# Reading a nanobody interface on a lipoyl-binding domain

The target is a bacterial lipoyl-binding domain-containing protein. Its binding site combines glutamate-rich loops with a hydrophobic patch that extends onto a helix near the C-terminus.

Target sequence: MAHVIVMPRLGQTMEVGEIVEWLKAEGDKVQKGELLMNVQTDKSTLEVESDFTGVLYKILATPEDGEIECFEPIGIIAEPGEVVDVEQVLAEFGKK

Starting nanobody: EVQLVESGGGLVQAGGSLRLSCVASGISLSRSSQAWYRQPPGNERDWVATIFRVLPVQADSVKGRFTVSRDNAKNTLYLQMNSLEPEDTATYYCWDKAKKIWGQGTLVTVSS

Backbone model:
Amino acid sequence: MAHVIVMPRLGQTMEVGEIVEWLKAEGDKVQKGELLMNVQTDKSTLEVESDFTGVLYKILATPEDGEIECFEPIGIIAEPGEVVDVEQVLAEFGKK
Amino acid sequence: EVQLVESGGGLVQAGGSLRLSCVASGISLSRSSQAWYRQPPGNERDWVATIFRVLPVQADSVKGRFTVSRDNAKNTLYLQMNSLEPEDTATYYCWDKAKKIWGQGTLVTVSS
């Protein structure tokens, strides 16, 4: 089952964040709790852990994208060996 | 104050086209995702399309006929509706997912 990674809200007043860097690459195995990326807020750069175990299937946002609203899709974690239809996953995510 | 204002609705014959606009103020659309929903008379509000930062997606019932797009310079969301059918008759609403706000809606009536 594929999981959408969103720009996390790392503080009560945070509305946007910027991806500083991904600490994993597409295809890497990821465990829940592993460091996944660094995000710049208005106050500091924070390390963000994965909420899911699986494979980092797709990166949807990079440092070149600048400011991104919280809860925007920025990546996808999938089961090992799973082939993901990214449009379908995002269509289901976007209904909500 | 954040506002979304839809326009472009009206009466059109089946097979025709309309383009809806949703002008945003108080937010920048380019940093987030927006959606179009529609509410047919006497029915619940249904998802039509979403434009994520990375790509647009559409409901199966409108795929190939409707296109969602965004003009970041004008801070405006669009819905191009082609090959309209009477079943597309509804009030169309734009929605910003980040701020969780709705527009006031624009009515589209498709006659046979």

Numbering runs sequentially along each chain, without an antibody numbering scheme. Every structure and outcome here is a model's prediction, not an experimental measurement.

Initially, the nanobody's CDR1 loop meets target E67, E69 and E72. CDR2 covers target L60, P73, L90 and F93, and CDR3 reaches target E15. Each candidate changes the template, meaning the best nanobody so far, and is compared with it.

## P56->G

What happens when a rigid CDR2 proline becomes flexible glycine? Predicted binding is essentially unchanged. Neither residue holds a steady target contact, and the template stays.

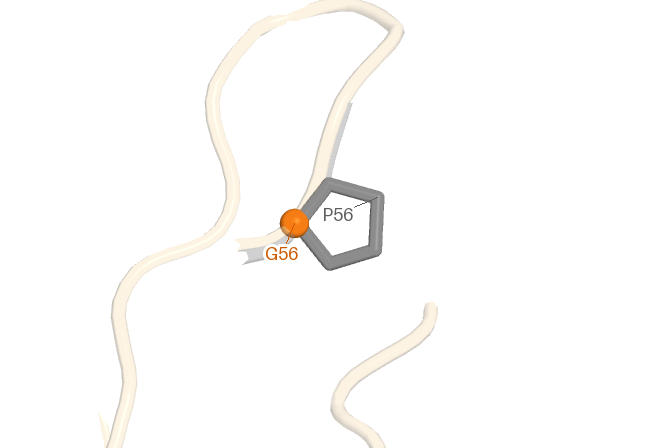
P56->G, with the old side chain in gray and the new in orange; target residues, blue in these close-ups, are too distant to appear. These views use one predicted model apiece and draw its polar contacts as dashes; the description keeps to bonds found in a majority of the models.

## R31->H

How does histidine fare at this CDR1 position? Predicted affinity stays about level, so arginine remains. Histidine loses the salt bridge to target E67, but keeps the backbone hydrogen bond with target E69 and rests against that residue. The salt bridge therefore seems dispensable.

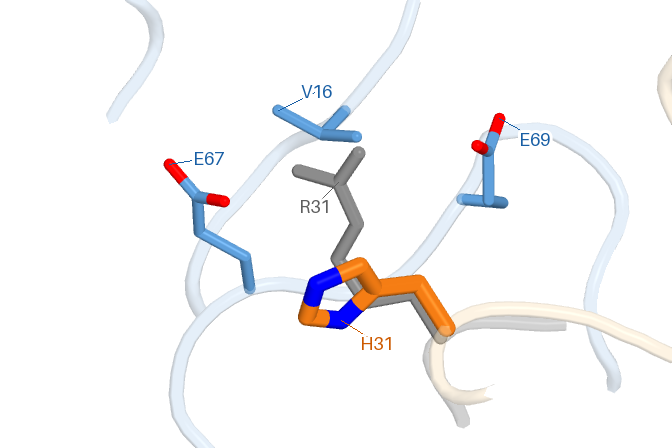
R31->H near target V16, E67 and E69.

## V54->M

What does a longer hydrophobic side chain do here in CDR2? The candidate comes out behind in the prediction. Valine lies against target L60, whereas methionine yields no reliable binding arrangement, perhaps because it needs more room.

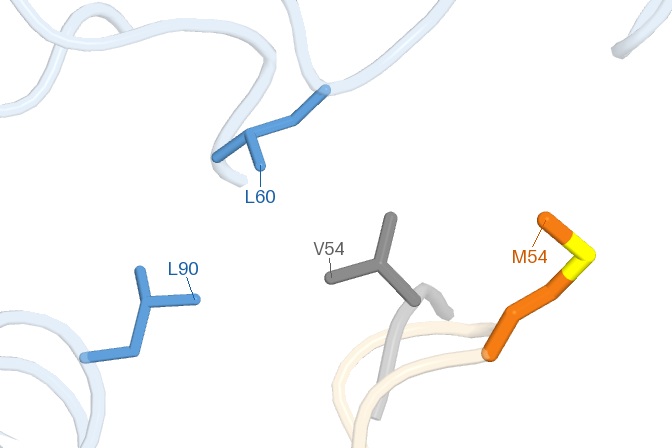
V54->M near target L60 and L90.

## K99->H

And histidine for lysine in CDR3? Predicted binding hardly moves, and lysine stays. Its salt bridge to target E15 gives way to a glancing contact with target E69, suggesting that this charge pair contributes little.

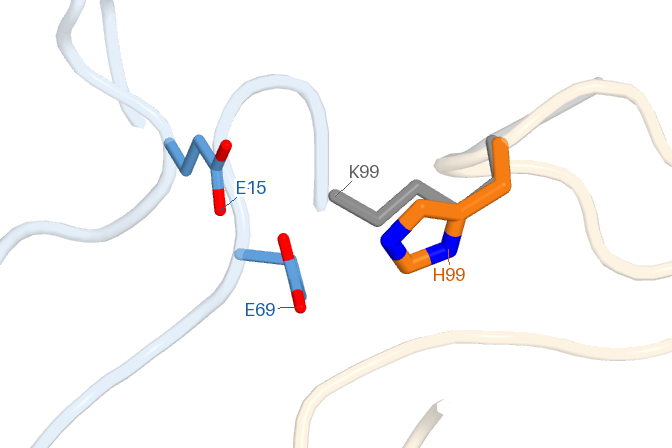
K99->H near target E15 and E69.

## R31->E

What follows from reversing the charge at position 31? Predicted affinity is far lower. Arginine pairs with target E67, but with glutamate the model finds no convincing complex. Repulsion from the target's acidic loop is a likely cause.

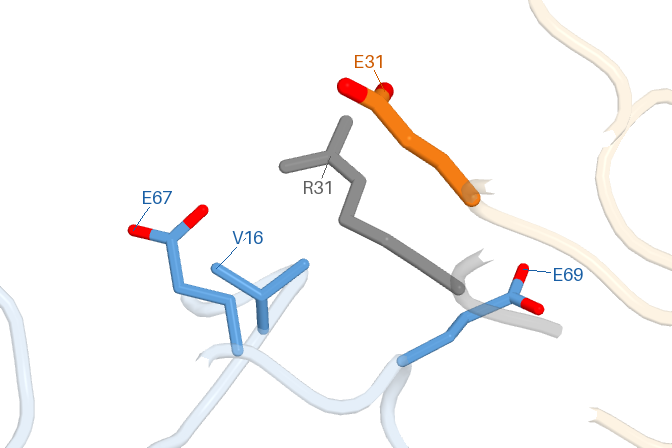
R31->E near target V16, E67 and E69.

## K97->R

Does it matter which positive residue sits here in CDR3? Arginine is predicted to boost binding, and it enters the template. Lysine only grazes target F93 and K96, while arginine settles against F93. Its flat guanidinium group plausibly suits the aromatic ring.

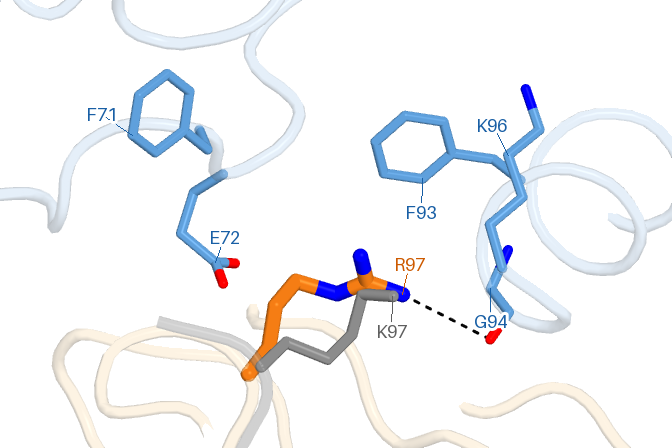
K97->R near target F71, E72, F93, G94 and K96.

## S30->A

What if this CDR1 serine loses its hydroxyl? Predicted binding is much the same. Neither residue steadily engages the target, and serine is retained.

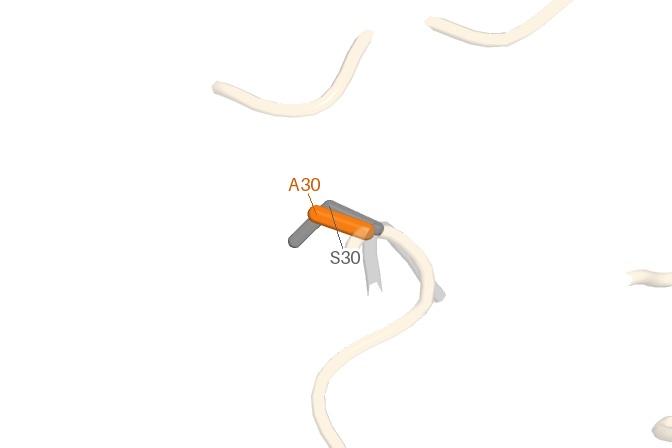
S30->A, with no target residue close enough to show.

## R31->S and V57->E

How do a smaller CDR1 residue and an acidic CDR2 residue fare together? They bring a large predicted loss, with no dependable docking. In the template, R31 pairs with target E67, and V57 lies against target E87, L90 and A91. Losing the positive charge could hurt, as could placing an acid beside E87, but this candidate cannot separate the two.

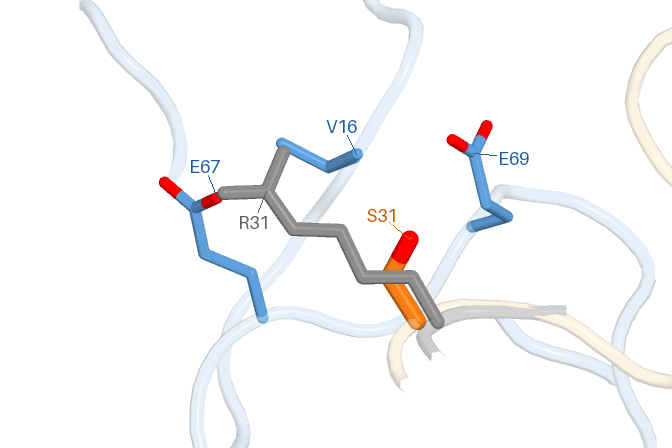
R31->S near target V16, E67 and E69.

## K100->Q

What does removing this CDR3 charge do? It makes little difference to predicted affinity. Neither lysine nor glutamine makes lasting contact with the target, and lysine stays.

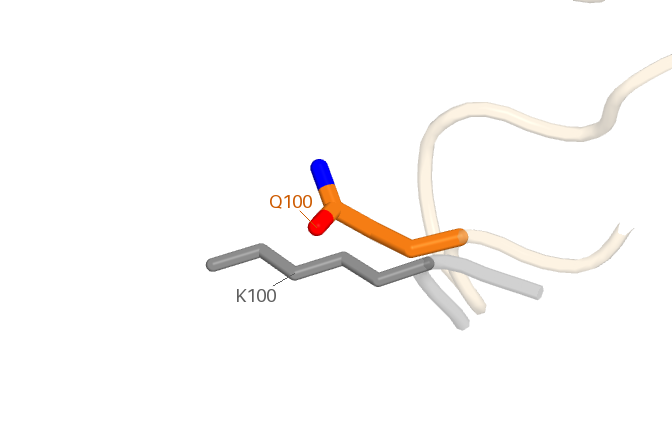
K100->Q, with no target residue within drawing range.

## V54->T and P56->G

What happens when threonine and glycine enter CDR2 together? The pair gives a large predicted gain, and both join the template. Threonine gives up valine's contact with target L60, and glycine just brushes target E87. Elsewhere, the nanobody's R53 now leans on L60 and its K99 pairs with target E69, while framework W47 leaves target A91 and K95.

Since glycine alone was neutral, threonine appears to matter, perhaps by helping the loop settle differently.

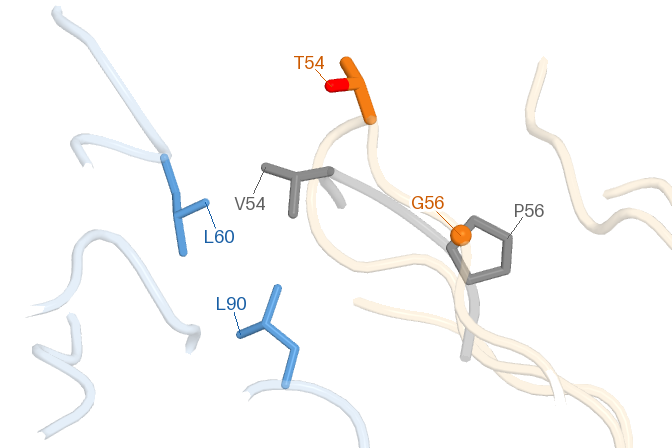
V54->T and P56->G near target L60 and L90.

## G56->P

What if proline returns while T54 stays? The candidate falls far behind in the prediction. Either residue merely skims target E87, but nanobody R53 trades its packing on target L60 for a hydrogen bond to that residue's backbone, and K99 loses target E69. The earlier gain evidently needs both changes, possibly because glycine permits a loop shape that proline forbids.

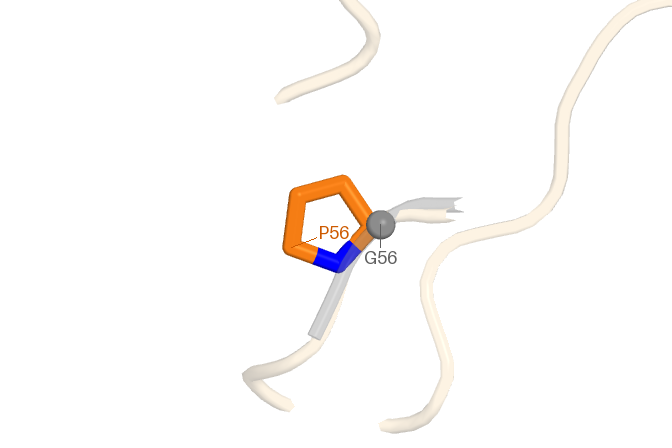
G56->P, with no target residue near enough to draw.

## S32->Y

How does a large aromatic residue fare here in CDR1? Tyrosine is predicted to diminish binding sharply. Serine lightly touches target E69 and E72, whereas tyrosine leaves the model without a credible complex. The ring may be too bulky for this gap.

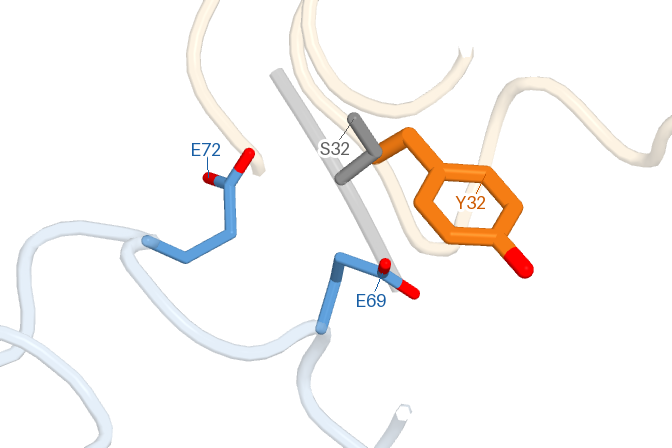
S32->Y near target E69 and E72.

## R31->Y

And tyrosine one position earlier? Predicted binding is greatly reduced. A hydrogen bond replaces the salt bridge to target E67, and the backbone bond to target E69 survives, but nanobody R53 slips off target L60. Because histidine was tolerated in an earlier template, bulk may matter more than lost charge.

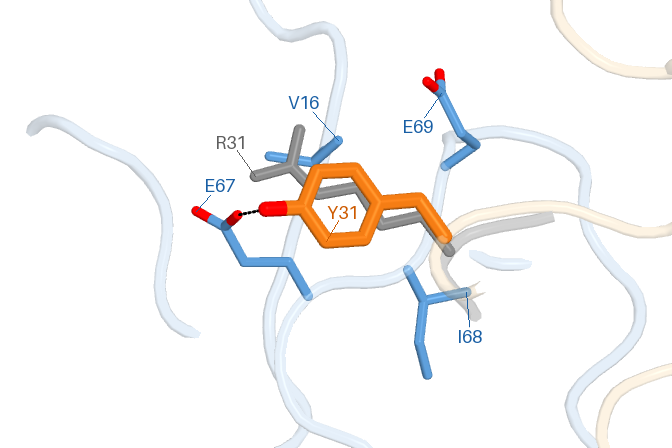
R31->Y near target V16, E67, I68 and E69.

## S30->N

What about a larger polar residue at position 30? Predicted binding is effectively unchanged, so serine remains. Both residues only graze target E67, consistent with a peripheral position.

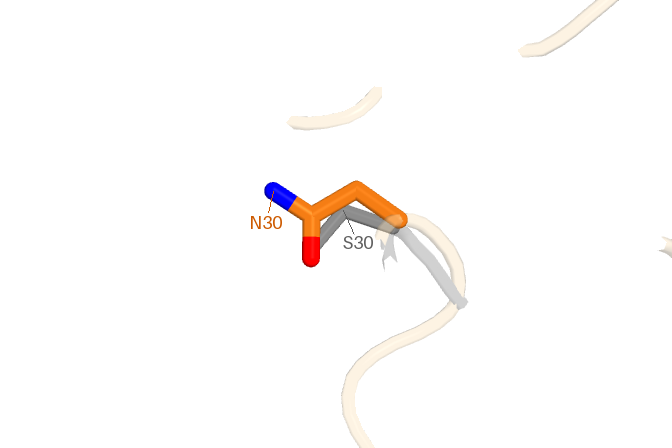
S30->N, with no target residue close enough to include.

## S33->A

What does removing the hydroxyl do at this CDR1 serine? Predicted affinity is much lower. Serine hydrogen-bonds to target E72 through both backbone and side chain, and alanine keeps only the backbone bond. Nanobody F52 and R53 also lose target F93 and L60, respectively, so the hydroxyl may help position the whole interface.

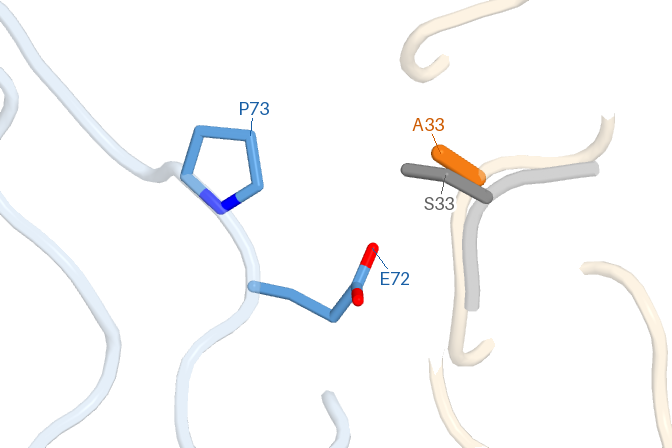
S33->A near target E72 and P73.

## S32->G

What if position 32 has no side chain? The result is a predicted loss. Glycine skims target E69 and E72 just as serine does, but nanobody R53 loses its packing on target L60, and K99 its salt bridge to E69. Extra flexibility in CDR1 might unsettle the fit.

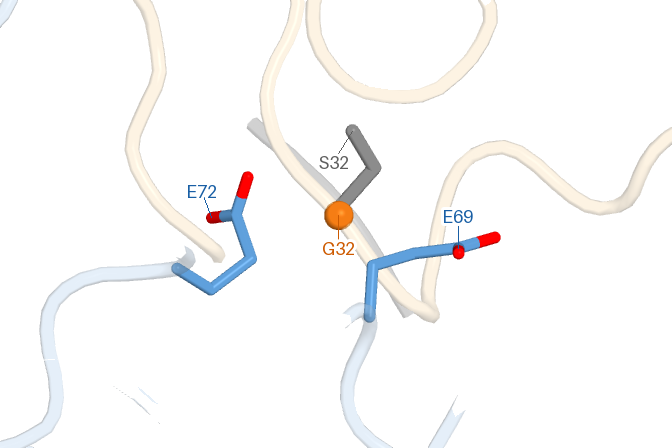
S32->G near target E69 and E72.

## V57->Y

How does tyrosine fare where CDR2 meets the target helix? It comes out far behind in the prediction. Valine rests on target E87 and A91, while tyrosine lies against L90 and A91 and hydrogen-bonds to the L90 backbone. Nanobody R53 loses target L60, suggesting that the ring displaces the loop.

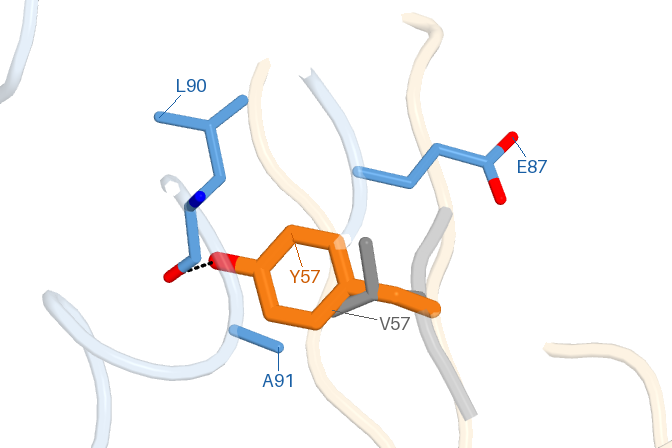
V57->Y near target E87, L90 and A91.

## L55->I

What does moving a side chain's branch point do in CDR2? Predicted binding is improved, and isoleucine joins the template. In the preceding template, leucine lies against target E87. Isoleucine instead meets target L90, probably a better partner for a hydrocarbon side chain.

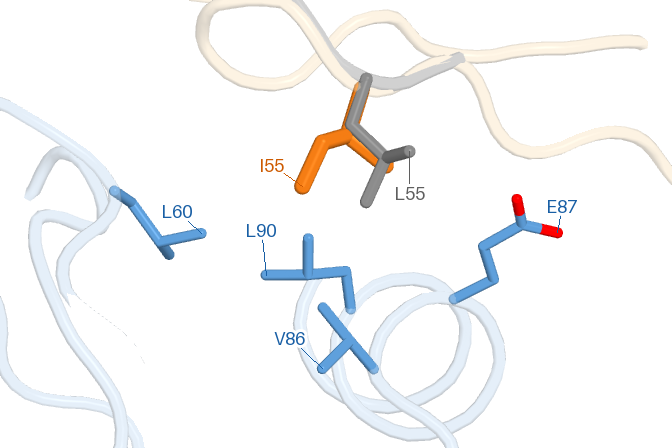
L55->I near target L60, V86, E87 and L90.

## R31->Y with I55 in place

How does tyrosine at 31 fare in this template? It brings a large predicted loss. Like arginine, it touches target E67 and keeps the backbone bond to E69. It also hydrogen-bonds to E67 and reaches target V16, so the contacts alone do not explain the drop.

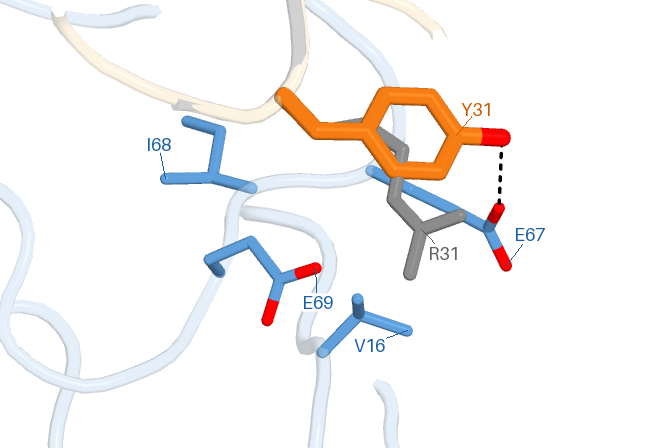
R31->Y in the I55 template, near target V16, E67, I68 and E69.

## The resulting design

The best design carries V54->T, L55->I, P56->G and K97->R. Its predicted affinity is far higher than the starting nanobody's, and its interface is modelled with confidence.

Final sequence: EVQLVESGGGLVQAGGSLRLSCVASGISLSRSSQAWYRQPPGNERDWVATIFRTIGVQADSVKGRFTVSRDNAKNTLYLQMNSLEPEDTATYYCWDRAKKIWGQGTLVTVSS

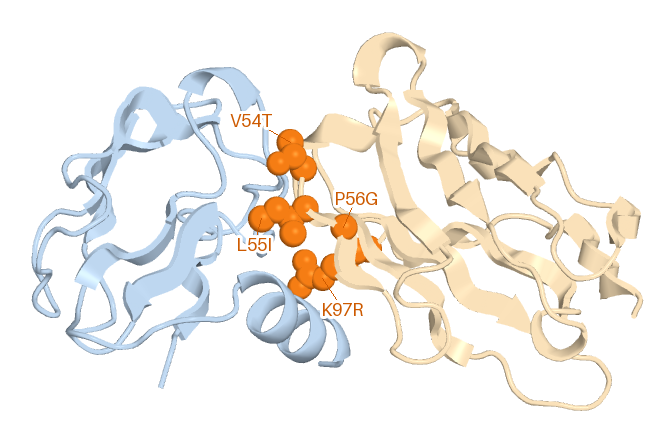
The final complex, with the target in pale blue, the nanobody in pale orange and the changed side chains as orange spheres.

## What this target wants

Along the target's acidic loops, the predictions favor positive residues and small hydrogen-bond donors. The nanobody's S33 needs its hydroxyl for target E72, and its R31 lies against E67 while bonding to the E69 backbone. Serine suits position 32. Arginine at 97 spans both kinds of surface, pairing with target E72, bonding to the F71 backbone and resting on F93. The nanobody's K99 pairs with target E15 and E69, though histidine was tolerated there early on.

On the hydrophobic patch, the modelled interface relies on nanobody F52 against target P73, L90 and F93, and on R53 against L60 and I68 with a salt bridge to D65. Neither position was varied. The predictions favor compact, branched I55 and V57 against the target helix, with T54 and G56 together in the same loop.

They disfavor glutamate or tyrosine at nanobody position 31, tyrosine or glycine at 32, alanine at 33, methionine at 54, proline at 56 alongside T54, and tyrosine at 57. Positions 30 and 100 appear tolerant of the changes tried.